# Minibinder variants against a DUF2867 domain-containing protein

Target, a DUF2867 domain-containing protein from Actinomycetes: MELDRLLPTYDLRSRFARRIAADPATVWRALTEVTVGELPVYRTLMRLRLGGRGRVEGPFVDSFPTPTLVTVAGEELVKGMIARFWKTRPQPAPVTPGDADAFVAFDEPGWAKAALSLRVTPDTGGSLLSFETRVRSTDAHARRAFRAYWLLIQLGGAAYIRIEVLRAVARRAGRAGASGRP

Starting binder: NDLFNSDYVDDEEEEDEVLKQVFKKFVRIATAIISSIIAAGDDSPEFKLTIIIQILLLILSYILIEYIIKHR

Predicted structure:
Amino acid sequence: MELDRLLPTYDLRSRFARRIAADPATVWRALTEVTVGELPVYRTLMRLRLGGRGRVEGPFVDSFPTPTLVTVAGEELVKGMIARFWKTRPQPAPVTPGDADAFVAFDEPGWAKAALSLRVTPDTGGSLLSFETRVRSTDAHARRAFRAYWLLIQLGGAAYIRIEVLRAVARRAGRAGASGRP
Amino acid sequence: NDLFNSDYVDDEEEEDEVLKQVFKKFVRIATAIISSIIAAGDDSPEFKLTIIIQILLLILSYILIEYIIKHR
Repeated sequence: MELDRLLPTYDLRSRFARRIAADPATVWRALTEVTVGELPVYRTLMRLRLGGRGRVEGPFVDSFPTPTLVTVAGEELVKGMIARFWKTRPQPAPVTPGDADAFVAFDEPGWAKAALSLRVTPDTGGSLLSFETRVRSTDAHARRAFRAYWLLIQLGGAAYIRIEVLRAVARRAGRAGASGRP
Repeated sequence: NDLFNSDYVDDEEEEDEVLKQVFKKFVRIATAIISSIIAAGDDSPEFKLTIIIQILLLILSYILIEYIIKHR
């Protein structure tokens, strides 16, 4: 699991998984194809964060503001960034977005390292799709600040977004299996 | 599962149960925040009431979002 390599230690973890009665390749394709239009809660919350400006459309995996660190085709997609997320205008760290080696090596105090993984594994009767977020803050001050921020975004529906995504992928994978589509 | 860690497994037969668990955690978070505000000493009653009302509006928004998800 690439998430274990990229962020093996963490002070905060959220994992949502869904059992899907479809083979891993079908589920992976459904994950890459699911659109923001299929995700009304996610779309609404993202539009509110953008102040009602801009467009939140197209494939879900491309709509996420967090850069991709690693893709293992058919198995795992890891996105991650380093920032002071708790600031009103979030402050990204001075690292190249999407640079996995820079992400792993970063240890300067006062930041939060956040990674999220979308992973498909074989499971009895089909597949398991997992949406896991890990956060490691690089000092105690950042840890307190991120924990406060985390509680606020939970009140804002962050858990429902994860459930919504997993269920939308499951619905799409079920339609593909019924049609005989590869 | 606590305020900062969660692990939920969903399937077709248990969809309502996962939503109930997520809602219970949401209520626990809201309760902890409200209790902390009340315990913060002799702040203005208007300030405390305003914060509690804001949290209740967030809870109602969360219930509405859950309803929308459930009826898609």

All structures and binding outcomes below were computed, and none was measured.

## Round 1: D10->Y

Bearing the D10->Y mutation, the binder was predicted to bind more strongly than the starting design, and it became the current lead. Position 10 lay on the binder's strand, backbone-paired with target A17 and R19. Tyrosine kept that pairing, gave up salt bridges to target R18 and R167, and added packing against A17 and L166. An uncharged ring may suit this spot better than a carboxylate.

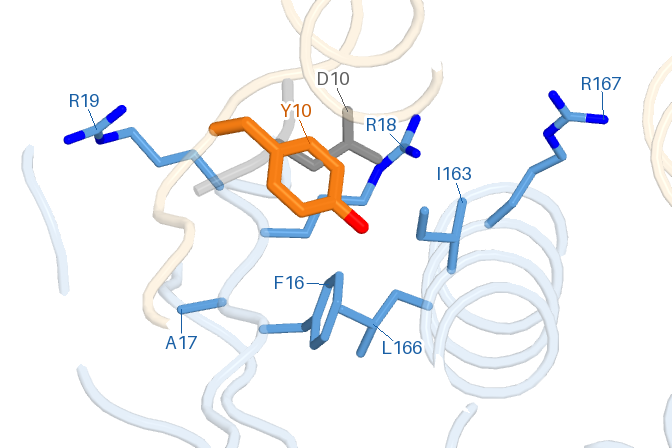
D10->Y, with the old side chain gray, the new one orange and target residues, including A17, R18 and L166, blue. Here and below, any dashes link polar atoms that lie close in one sampled model; a bond that most other predictions lack is treated as absent in the text.

## Round 2: E12->H

The predicted outcome of E12->H was a complex about as stable as before, so the lead stood. Glutamate, in the binder's first helix, only grazed target R18. Histidine formed a hydrogen bond to it, without evident benefit.

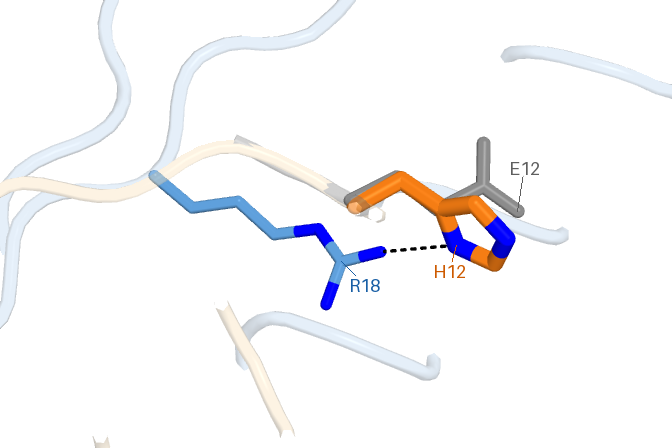
E12->H beside target R18.

## Round 3: F4->L

Under F4->L, modelled binding was essentially unaffected, and the lead kept F4. In this binder loop, both residues nestled against target L12, R147, W150 and L151 and made a backbone hydrogen bond to W150. The patch apparently did not require an aromatic ring.

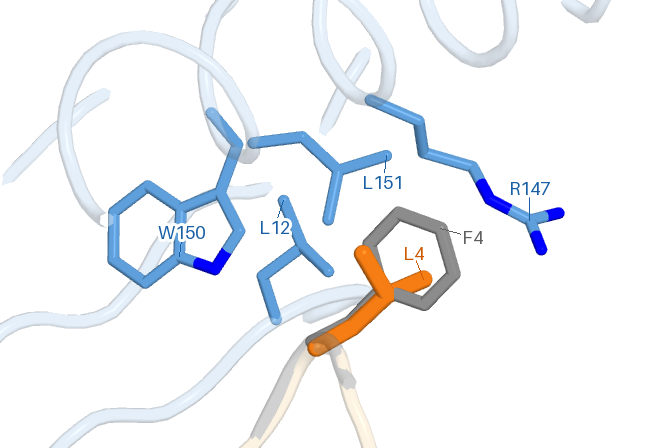
F4->L among target L12, R147, W150 and L151.

## Round 4: I68->L

With I68->L in place, the target was predicted to be engaged better than by the current lead, and the mutation was carried forward. Isoleucine, in the binder's second helix, had made no consistent contact. Leucine lay against target Y160, E164 and R167, with a backbone hydrogen bond to R167. Binder L57, Y67 and H71 also gained contacts. Leucine branches farther from the backbone and favors helices, which may have helped this helix settle onto the target.

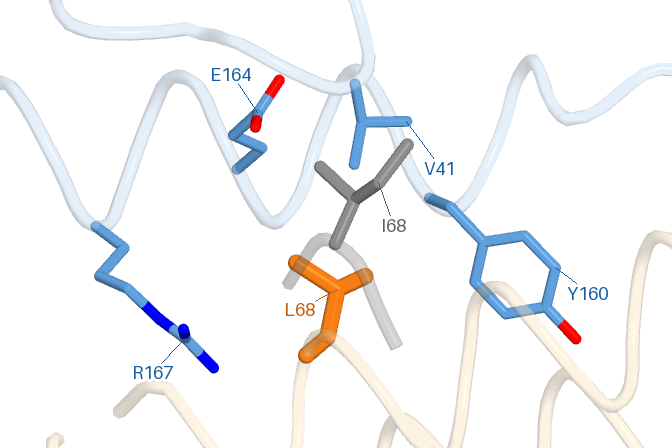
I68->L near target Y160, E164 and R167, with the old binder superposed on the new pose.

## Round 5: L64->F

Bearing L64->F, the binder was expected to bind with much the same strength, and the lead was unchanged. Leucine in the second helix already touched target V41 and Y160. Phenylalanine reached target L45 as well, but the wider hydrophobic contact brought no clear advantage.

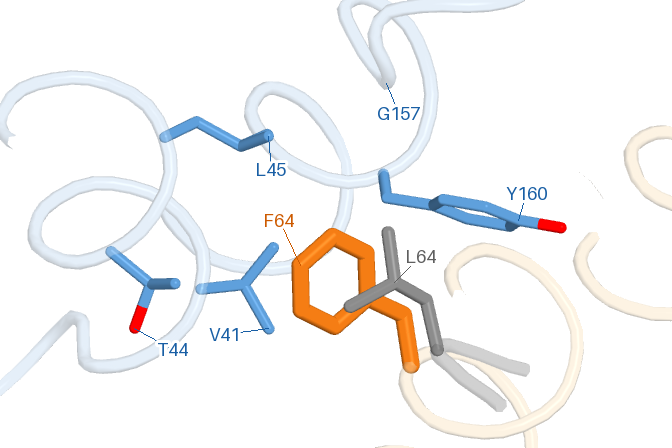
L64->F with target V41, L45 and Y160.

## Round 6: Y10->H

The computed outcome of Y10->H was a complex of similar stability, so tyrosine stayed. Histidine preserved the strand pairing and the packing against target R18. It lost packing with target A17 and L166 but hydrogen-bonded to the A17 backbone. Either ring served, which suggests that reaching L166 was not essential.

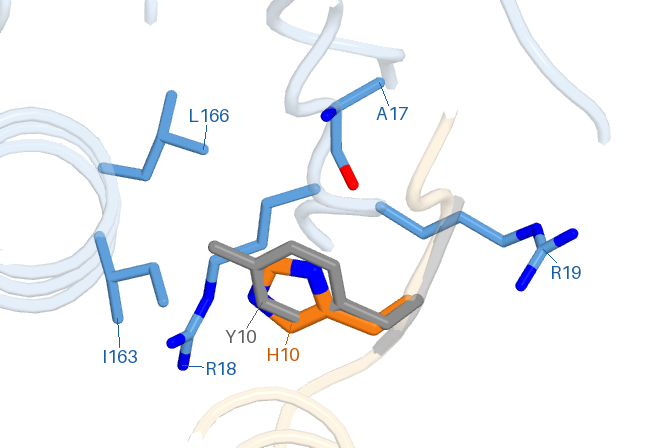
Y10->H near target A17, R18 and L166.

## Round 7: F4->V

Under F4->V, predicted binding was worse, and the mutation was dropped. Valine touched the same target residues as phenylalanine, while distant binder L64 lost its packing and L68 its backbone hydrogen bond. Since leucine was tolerated at position 4, valine may have been too short to fill the patch, though the local contacts did not show this.

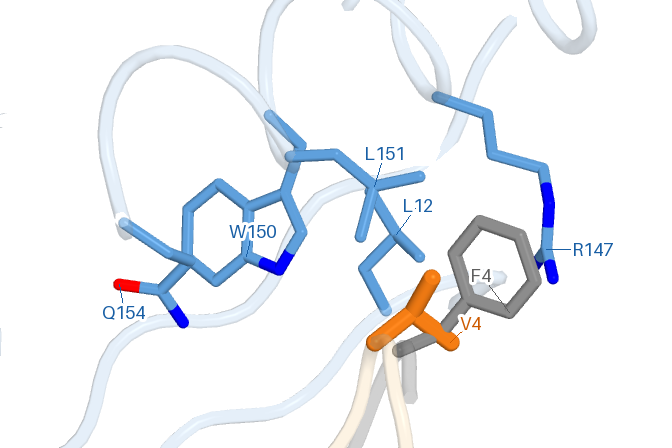
F4->V among target L12, R147, W150 and L151.

## Round 8: I65->M

With I65->M in place, modelled engagement of the target improved, and this variant became the current lead. Both side chains rested on target Y160 from the second helix. Elsewhere, binder E15 gained packing with target R167, and binder S61 lost it with Y160. Flexible, unbranched methionine may fit the aromatic ring more closely, but the contacts gave no clear explanation.

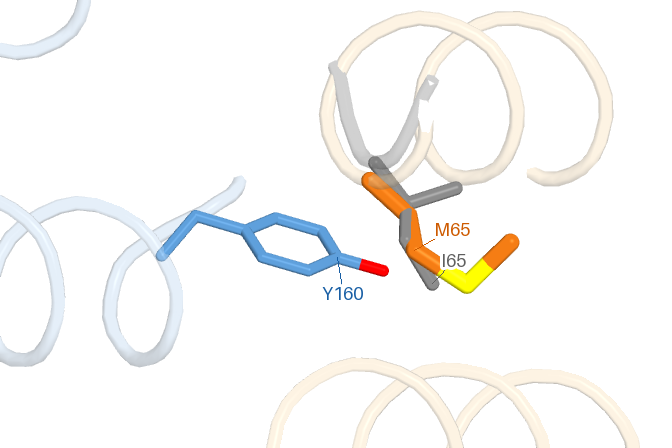
I65->M beside target Y160.

## Round 9: F26->N

Bearing F26->N, the binder was predicted to bind more strongly, and the mutation joined the lead. Phenylalanine in the first helix had leaned on target Q154 and L155. Asparagine kept the L155 contact and hydrogen-bonded to the Q154 backbone. Binder L19 and F23 gained backbone hydrogen bonds to target Y160, and binder L60 reached target G156, although a few other contacts were lost. The smaller amide plausibly satisfied an exposed backbone group while letting the helices adjust.

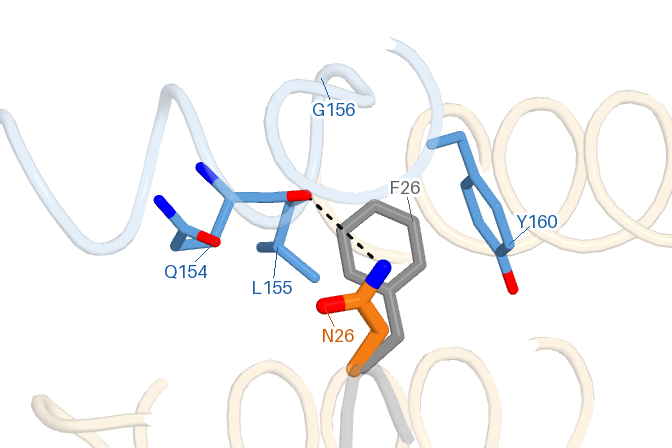
F26->N with target Q154, L155, G156 and Y160.

## Round 10: S6->A

S6->A left the complex's predicted stability about the same and was not adopted. Both residues paired with target R13 and R15 through the strand backbone, and alanine added contact with target S14. The serine hydroxyl seemed dispensable.

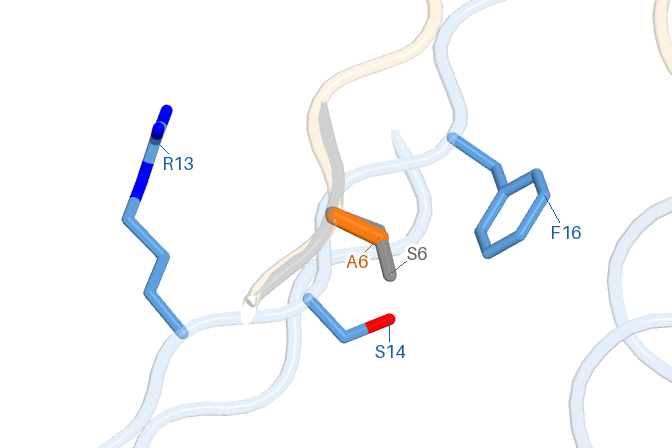
S6->A near target R13, S14 and F16.

## Round 11: L68->V

Under L68->V, computed binding was worse, so the lead kept leucine. Valine retained the backbone hydrogen bond to target R167 but lost the packing against Y160, E164 and R167. Like the earlier isoleucine, it branches next to the backbone, a shape that seemed ill suited to reaching this surface.

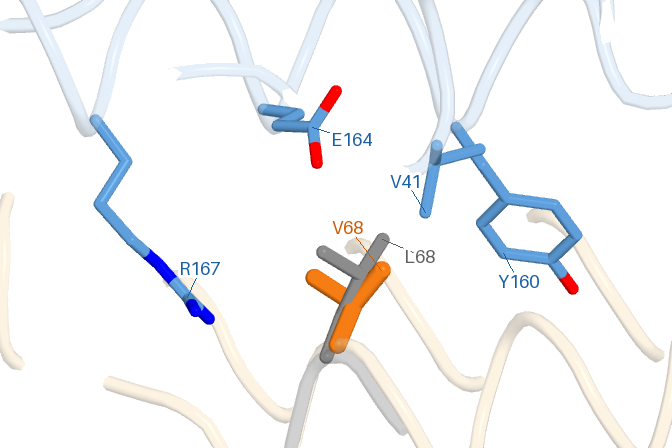
L68->V with target Y160, E164 and R167.

## Round 12: L68->W

With L68->W in place, the target was predicted to be engaged far worse than by the current lead, which was retained. Tryptophan kept leucine's contacts and added target V41. However, binder L60 and Y67 lost packing with target G156 and P40, respectively, and binder F4 lost its hydrogen bond to target W150. The bulky indole may have disturbed the seating of the second helix.

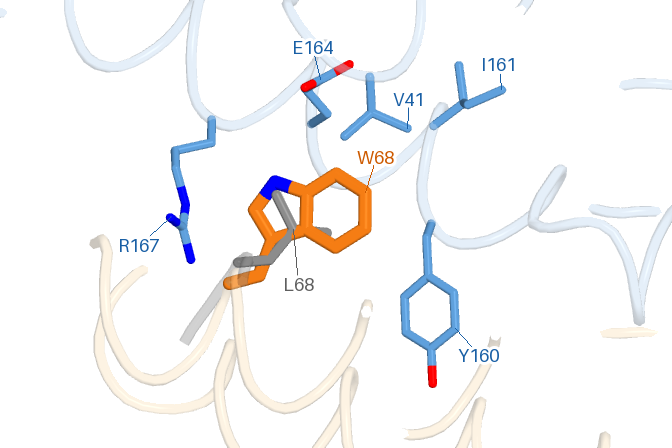
L68->W among target V41, Y160, E164 and R167.

## Round 13: F23->M

Bearing F23->M, the binder had roughly unchanged predicted affinity, and the lead stood. This first-helix position hydrogen-bonded to target Y160 through its backbone, which methionine could do just as phenylalanine had.

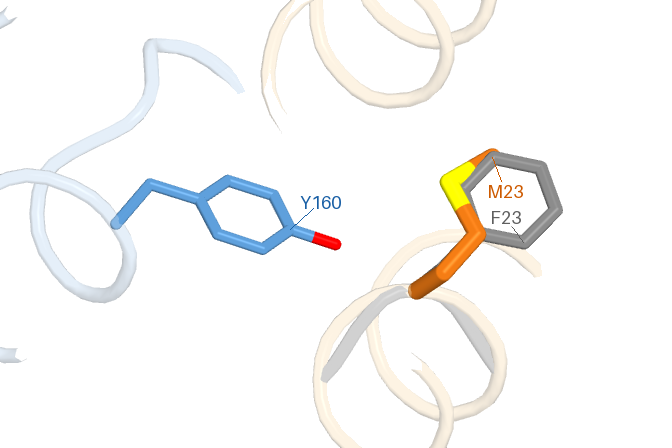
F23->M beside target Y160.

## Round 14: V9->G

The modelled outcome of V9->G was no appreciable change in complex stability, and valine was kept. Valine on the binder's strand had packed against target A17, whereas glycine only brushed A17 and R19. New packing of binder Y10 and V18 against target F16 may have offset the loss.

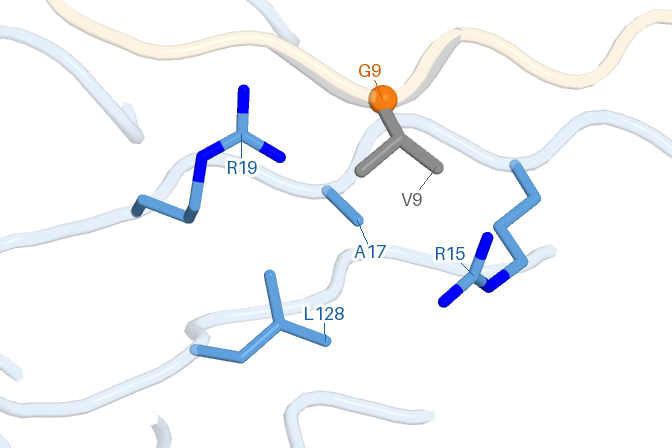
V9->G near target R15, A17 and R19.

## Round 15: F23->Y

Under F23->Y, binding was expected to be largely unaffected, and the lead kept F23. The backbone hydrogen bond to target Y160 persisted, and the added hydroxyl found no target partner. As with methionine, side-chain identity appeared to matter little here.

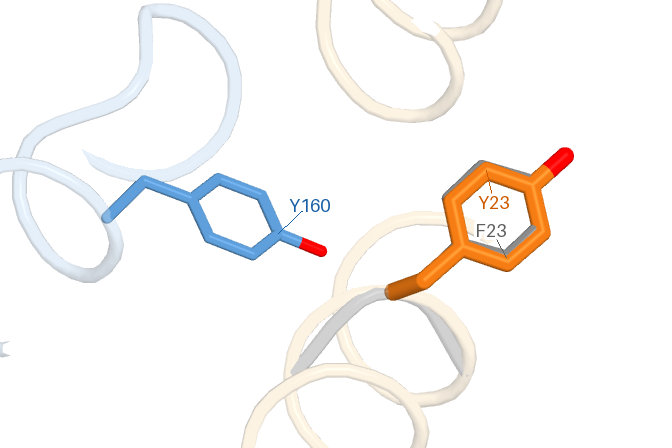
F23->Y beside target Y160.

## Round 16: Y8->V

With Y8->V in place, the target was predicted to be engaged about as well as by the current lead, so tyrosine stayed. Valine maintained the backbone pairing with target R15 and A17 and the contact with F16. A small, strand-favoring side chain was apparently enough.

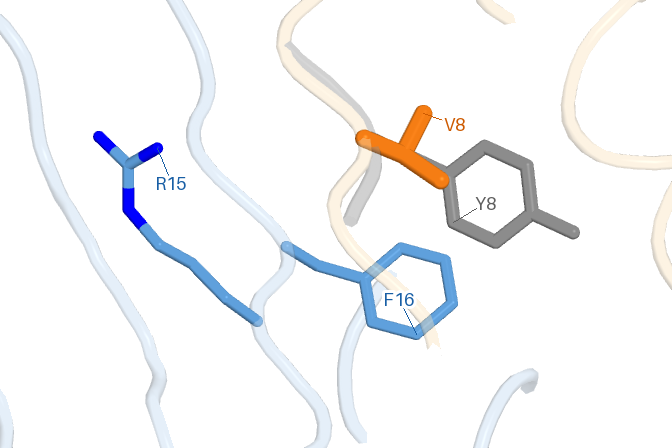
Y8->V with target R15 and F16.

## The best design and what the target favors

The best design combined D10->Y, F26->N, I65->M and I68->L. It was predicted to bind far better than the starting design, with a confidently modelled interface.

Final binder: NDLFNSDYVYDEEEEDEVLKQVFKKNVRIATAIISSIIAAGDDSPEFKLTIIIQILLLILSYILMEYLIKHR

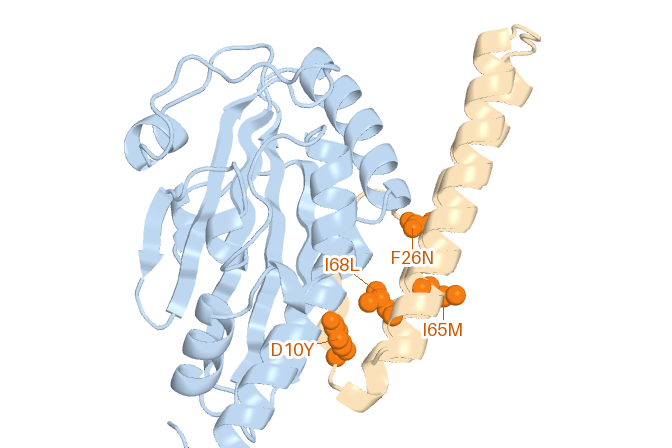
The final complex, with the target pale blue, the binder pale orange and the side chains that differ from the start as orange spheres.

The predictions favored a binder strand paired with target R13 through R19 by the backbones of binder positions 6, 8 and 10. Smaller side chains were tolerated at 6, 8 and 9, while 10 did best with tyrosine or histidine. Binder D7, E14 and E15 supplied salt bridges to target arginines, though these positions were never varied. In the preceding loop, binder position 4 called for a sizeable hydrophobic residue, phenylalanine or leucine.

The binder's helices gathered around target L155 and Y160. There the predictions favored asparagine at binder position 26, able to bond to the target backbone, along with methionine at 65 and leucine at 68. Position 64 accepted leucine or phenylalanine, and 23 accepted every residue tried. The choices to avoid were valine at 4, aspartate at 10, phenylalanine at 26, isoleucine at 65, and isoleucine, valine or especially tryptophan at 68.